# Designing a nanobody against bacterial profilin

The target is a bacterial profilin, or possibly one domain of it. The site lies across several strands and their adjoining loops, with hydrophobic side chains flanked by charged ones.

Target sequence: MSVATPDWVARHDAKLVASENGQSWMLFFGDELTYLISLIPSKGKHGVKIMQTINGKQLPCDKIFDTADEACLAGLDVFRAKVGW

Starting nanobody, 120 residues: QVQLQESGGGLVQPGGSLRLSCTASESISNINDMGWYRQISGKERELVARIAIKRGRTDYSDSVKGRFTITRDNTKNTVYLQMNSLKRGDTAVYYCNAFVVRRGLFSEIWGQGTQVTVSS

Co-folded model of the target and the binder:
Amino acid sequence: MSVATPDWVARHDAKLVASENGQSWMLFFGDELTYLISLIPSKGKHGVKIMQTINGKQLPCDKIFDTADEACLAGLDVFRAKVGW
Amino acid sequence: QVQLQESGGGLVQPGGSLRLSCTASESISNINDMGWYRQISGKERELVARIAIKRGRTDYSDSVKGRFTITRDNTKNTVYLQMNSLKRGDTAVYYCNAFVVRRGLFSEIWGQGTQVTVSS
């Protein structure tokens, strides 16, 4: 099941592109890939990894979610909180 | 399906240089980004360098900035990683990576890896 792009993403001139396998999303600003959000398996549930492409470092997110959609949205929220949107 | 082939790995002394190549099996018109990751034994793969194929923007991990340079040759569907001032901590398997966009979705493609060993 794909996650609909949140309104706040579009409002900031950003774009979210899902992977074919539904396990990752690319976040673009003005045609530049800036973040990669990936689902990771964790104890039979879903964790999330958020990587900054500018330096390869991950934003911290240690929560585990029942569904992939929840994990994706949480990863987006971690990014949103980091940049103050 | 896009395939990636790495070459150029090998054994080199500290302070030495190597140049890695990664060639895509198809035109890179569908490739958004290409780059290099490495896996140091016992650790997770980590980003080394990326290049946006259309615009040429490059990104590097902090550990290699100033020493490594990623470049592209779109006519050969190839990216290069010039590795200078190599250190023992650079010893790893280096993997080429690409993001391919088709029909509004992307796929992540990996090469098989090439070993770089920095040893005196």

Residues are numbered sequentially along each chain. Of the nanobody's three binding loops, CDR1 touches target F28, CDR2 meets target E32, T53 and I54, and CDR3 covers target V17 to E20 and the patch around M26.

Every structure and outcome here is a prediction, and none comes from a binding measurement. Each round makes replacements in the incumbent, the best nanobody so far, and only improvements are carried forward.

## CDR1 and the CDR3 tip

Round 1. Binder S29 has no steady contact with the target. What does S29F do?

Result: Computed binding is about level, and the starting design remains the incumbent. The new ring finds no lasting partner either.

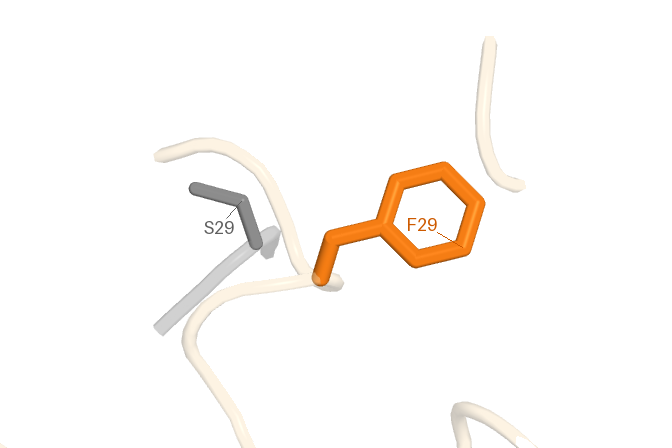
S29F, with the old side chain gray and the new one orange; target residues, blue in close-ups, are too distant to appear. Dashes in these pictures mark polar contacts in a single prediction; some don't hold up in repeat predictions, and the text doesn't count them.

Round 2. Binder G104 only grazes target V17 and A18. How does G104V fare?

Result: It underperforms in silico and cannot be placed confidently. A branched, hydrophobic side chain may disturb a loop shape that glycine allows.

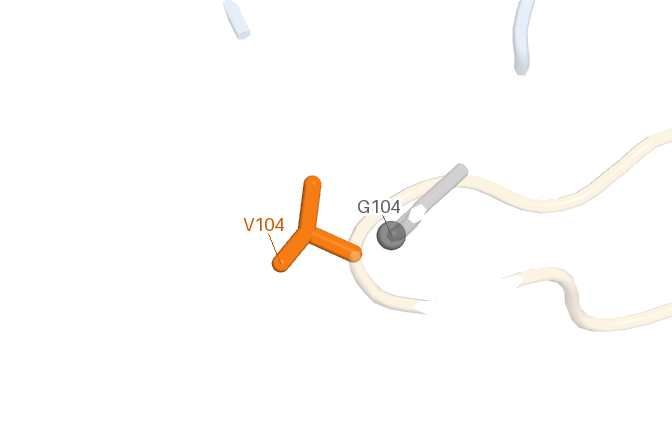
G104V, with no target residue near enough to draw.

Round 3. Binder I28 makes no stable target contact. Does I28L matter?

Result: Predicted binding hardly moves, so isoleucine stays. Leucine also remains off the target, although binder Y37 gains contact with target M51.

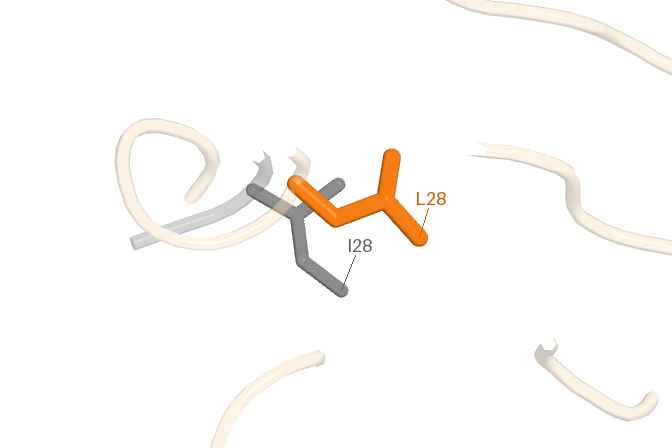
I28L, with no target residue in range.

Round 4. Binder R102 has no steady partner, and L105 rests on target A18 and E20. Binder F106 lies against target V17 to S19, S24 to M26 and L36, with backbone hydrogen bonds to A18 and E20. What follows from R102Y, L105F and F106L together?

Result: The variant roughly ties in silico and is not kept. The pose shifts: binder Y102 remains free, F105 touches target E20, and binder L106 retains only target L36. New contacts with target L33 and I54 may offset the losses, which include the salt bridge from binder D62 to target K57.

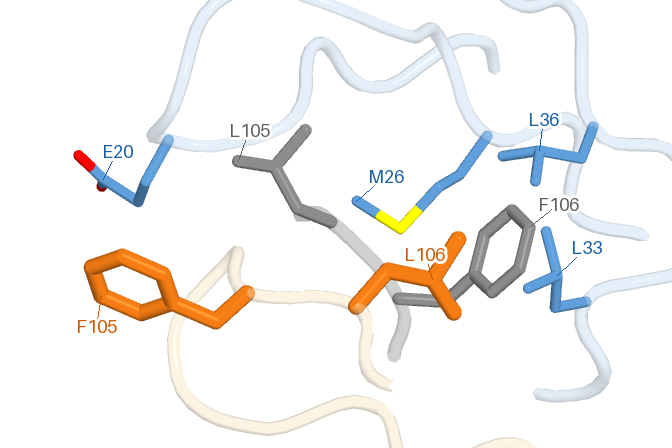
F106L and L105F near target E20, M26, L33 and L36, with the old binder laid onto the new pose.

Round 5. Binder L105 sits against target A18 and E20. What happens with its isomer, in L105I?

Result: Computed binding goes down, and no reliable pose emerges. Branching next to the backbone may fit this loop poorly.

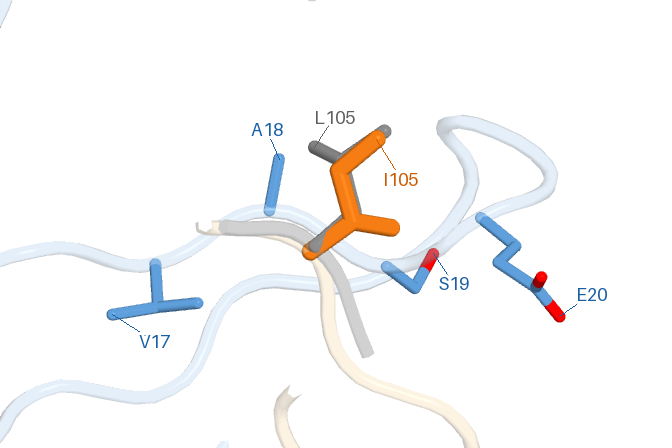
L105I beside target V17 to E20.

Round 6. Starting from the same leucine on target A18 and E20, what does L105F do alone?

Result: It is predicted to bind worse, with an uncertain placement. The ring's tolerance in round 4 perhaps depends on the accompanying replacements and shifted pose.

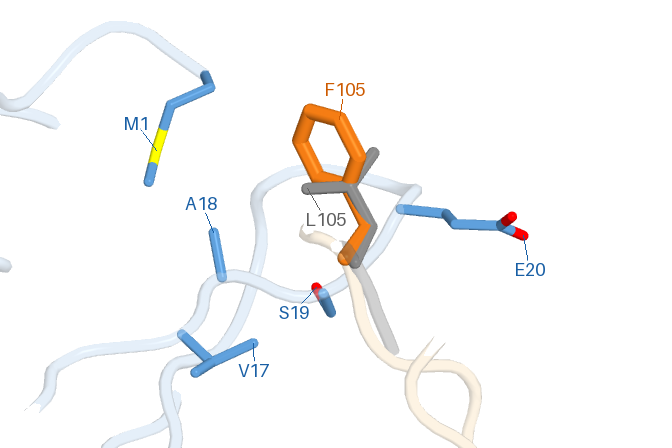
L105F beside target M1 and V17 to E20.

## Around target F28 and E32

Round 7. Binder N32 leans on target F28. What is the effect of N32D?

Result: Little change is predicted, and asparagine stays. Aspartate loses the contact, suggesting that it contributes little.

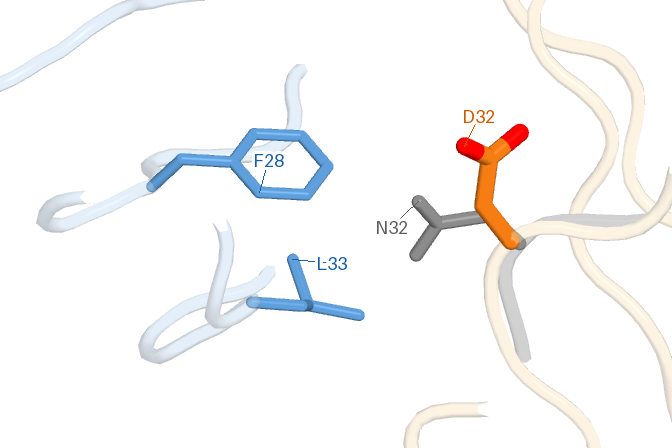
N32D near target F28 and L33.

Round 8. What if that asparagine on target F28 takes a positive charge, through N32K?

Result: The replacement is expected to hurt, and leaves no trustworthy pose. Since aspartate is tolerated, lysine's length or charge is a likelier cause than the loss of asparagine.

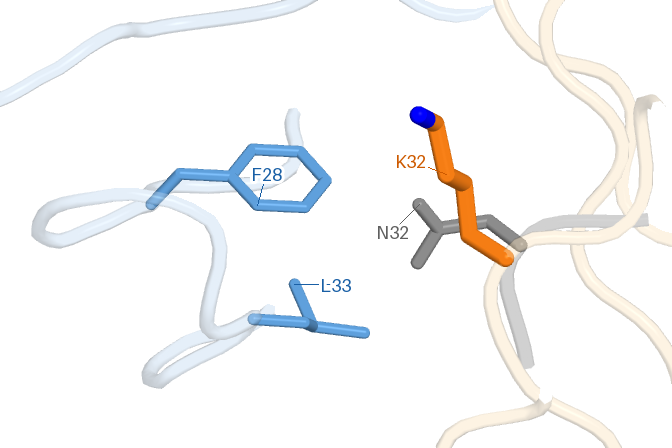
N32K near target F28 and L33.

Round 9. Binder R55 lies against target E32 and forms a salt bridge with it. How does R55S compare?

Result: It performs about equally in silico and is not adopted. Serine hydrogen-bonds to target E32, and binder Y37 meets target M51, which may make up for the bridge.

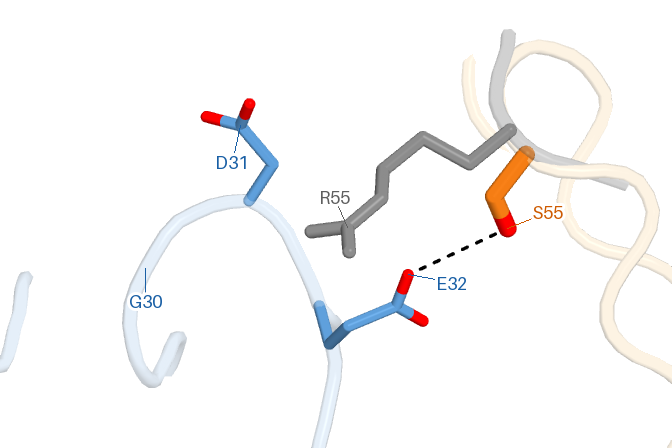
R55S near target G30, D31 and E32.

Round 10. Binder R57 also touches target E32 and pairs with its charge. What does R57H do?

Result: It underperforms in silico, with the pose unresolved. Histidine, shorter and mostly neutral, probably cannot maintain the salt bridge.

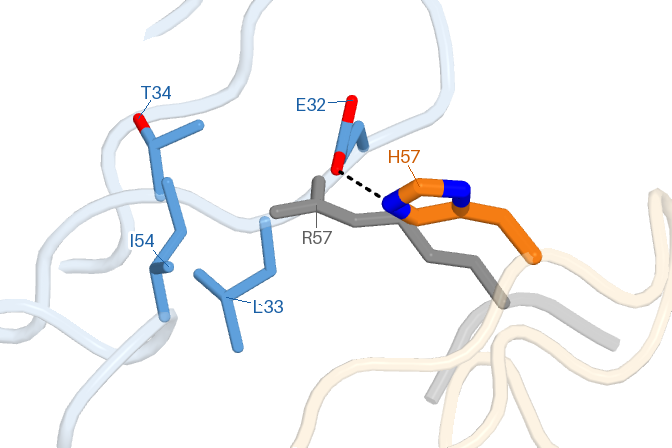
R57H near target E32, L33, T34 and I54.

## CDR3 and its neighbouring loops

Round 11. Binder S29 and N30 lack steady contacts, while V101 just brushes target M26. What comes of S29F, N30S and V101I?

Result: Computed binding goes up, and all three enter the incumbent. Binder I101 now packs against target M26, while F29 and S30 remain free. Isoleucine's extra carbon is a plausible cause, but this round does not isolate it.

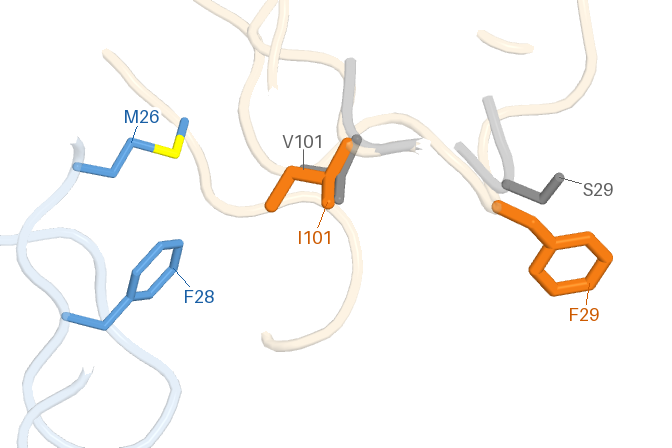
V101I and S29F, with target M26 and F28.

Round 12. Binder G104 still skims target V17 and A18. How does G104D fare?

Result: It outperforms in silico and becomes the incumbent. The contacts do not explain why: aspartate touches just as lightly, and binder F106 loses target L36. A small polar residue may suit this turn better than valine does.

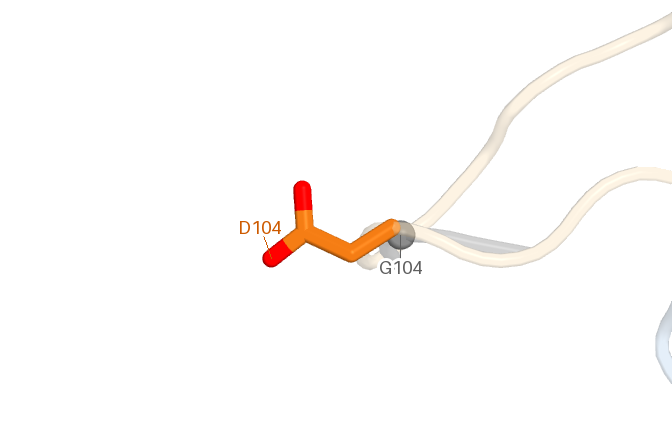
G104D, with no target residue close enough to show.

Round 13. Binder D59 contacts target T53 and I54, and binder D104 grazes target V17 and A18. Binder F106 spans target V17 to E20 and S24 to M26. What do D59L, D104I and F106N do together?

Result: The variant is predicted to bind far worse and has no dependable pose. Losing the well-packed ring is a likely cause, though either other replacement could contribute.

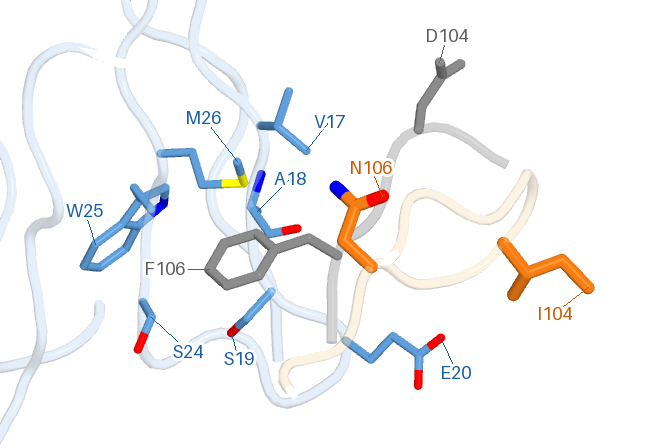
F106N and D104I laid onto the earlier pose, near target V17 to E20 and S24 to M26.

Round 14. In this incumbent, binder R55 forms a salt bridge with target D31. What about R55N?

Result: Computed binding goes down. Asparagine holds no steady contact, although binder I101 gains target F28. Read alongside serine in round 9, this suggests that position 55 benefits from some polar link to the acidic loop.

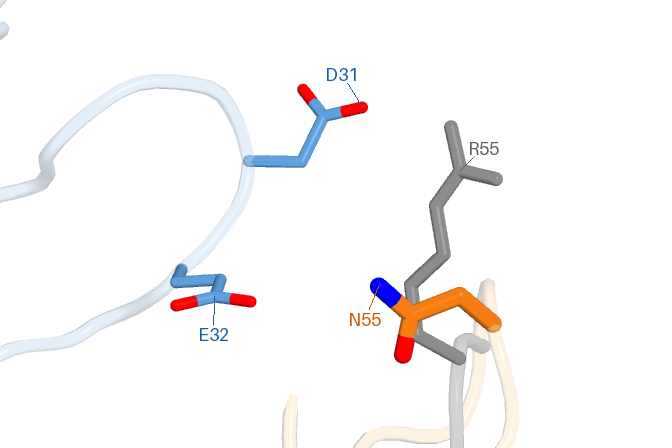
R55N near target D31 and E32.

Round 15. Binder F99 rests on target M26 and L36. What does F99L change?

Result: The variant is predicted to bind far better and takes over as incumbent. Leucine keeps both partners. Binder L47 gains target M51, and binder R55 gains packing and a salt bridge with target E32, against which binder R57 no longer packs. The smaller side chain may let the whole interface settle more snugly.

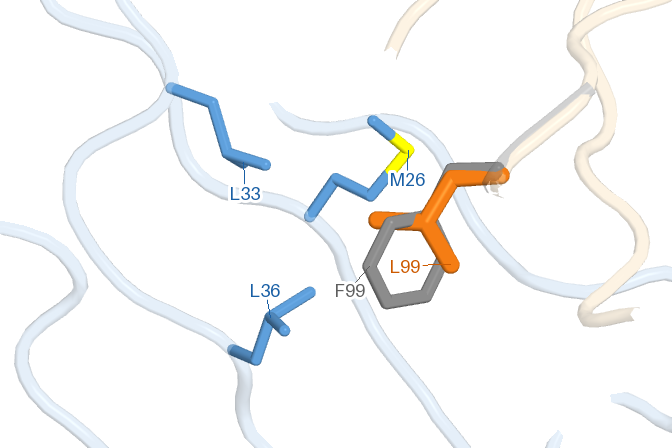
F99L against target M26, L33 and L36.

## The CDR2 face and the flanks of CDR3

Round 16. Binder R50 touches target T53, binder D104 brushes target V17 and A18, and binder S107 hydrogen-bonds to target E20. How do R50N, D104Y and S107R fare together?

Result: Computed binding falls sharply, and no pose is convincing. The three effects cannot be separated.

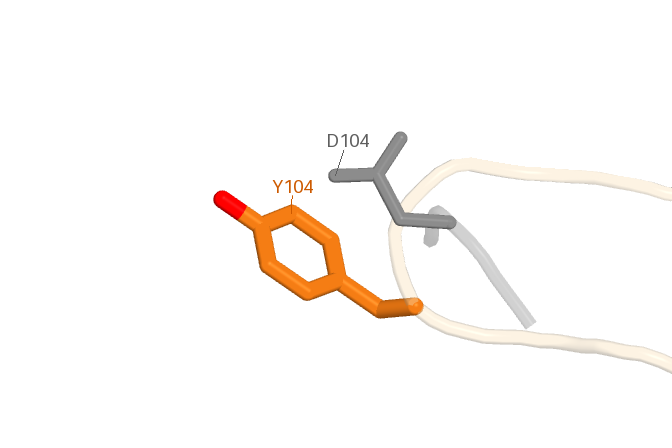
D104Y laid onto the earlier pose, with no target residue in range.

Round 17. With binder R50 against target T53, what does R50E do?

Result: It is expected to hurt badly, and its placement is uncertain. Glutamate may be repelled by acidic groups in the interface, or be costly to bury.

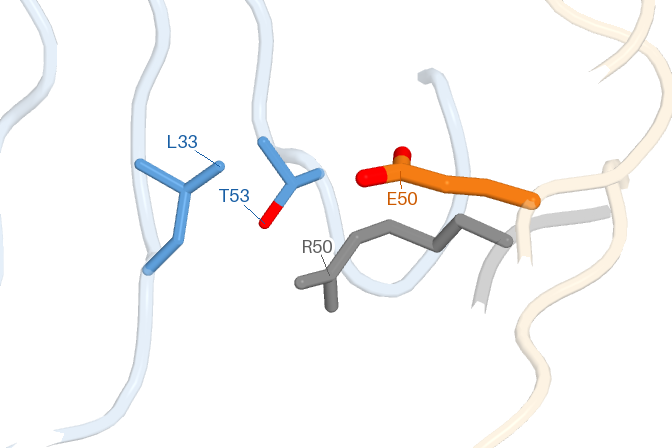
R50E near target L33 and T53.

Round 18. What if the same arginine on target T53 turns hydrophobic, through R50I?

Result: Predicted binding is about the same, so arginine stays. Isoleucine only grazes target L33 and T53. The binder's framework gains contacts with target M51, T53 and N55, while some packing on target E32 and F28 is lost. Positive charge here appears dispensable.

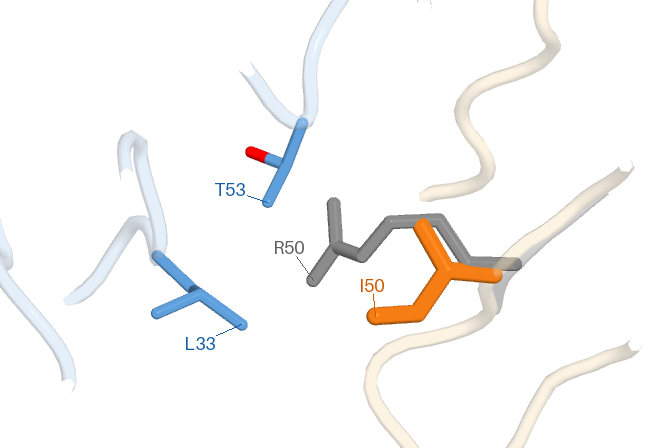
R50I near target L33 and T53.

Round 19. Binder D59 meets target T53 and I54, binder L99 meets target M26 and L36, and binder S107 hydrogen-bonds to target E20. What follows from D59E, L99F and S107R?

Result: The variant underperforms heavily in silico, despite a salt bridge from binder R107 to target E20. Binder E59 keeps only target I54, binder F99 adds target L33, and binder L47 loses target M51. Undoing round 15 probably accounts for much of the drop, though the other replacements may share in it.

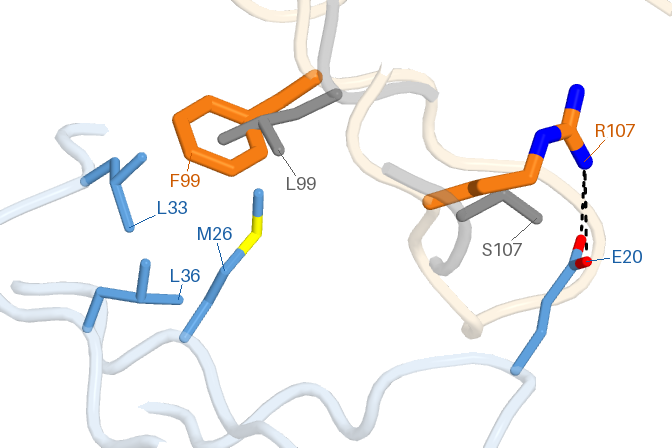
L99F and S107R near target E20, M26, L33 and L36.

## The whole interface

The best design is the incumbent from round 15. It carries S29F, N30S, F99L, V101I and G104D, has a confidently modelled interface, and is predicted to bind far better than the start.

Final sequence: QVQLQESGGGLVQPGGSLRLSCTASESIFSINDMGWYRQISGKERELVARIAIKRGRTDYSDSVKGRFTITRDNTKNTVYLQMNSLKRGDTAVYYCNALVIRRDLFSEIWGQGTQVTVSS

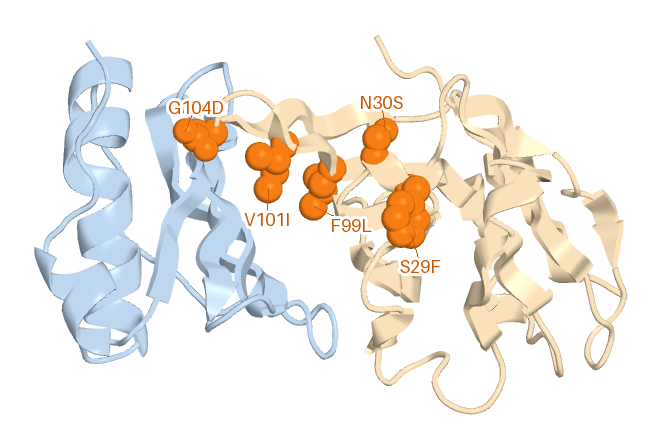
The final complex, with the target pale blue, the binder pale orange and the replaced side chains as orange spheres.

The predictions favor aliphatic side chains over target M26: leucine at binder position 99 and, less certainly, isoleucine at 101. Along target V17 to E20, they favor binder D104 and L105, and retain F106, with its broad packing and backbone hydrogen bonds, and the hydrogen-bonding S107.

Opposite target D31 and E32, they favor arginine at binder position 57 and a side chain at 55 that keeps a polar link. Binder L47, R50, D59 and D62 complete the interface along target M51 to K57.

Binder choices expected to hurt are K32, E50, N55, H57, V104 and, on their own, I105 or F105. An added salt bridge or a larger ring is no guarantee of better predicted binding at this site.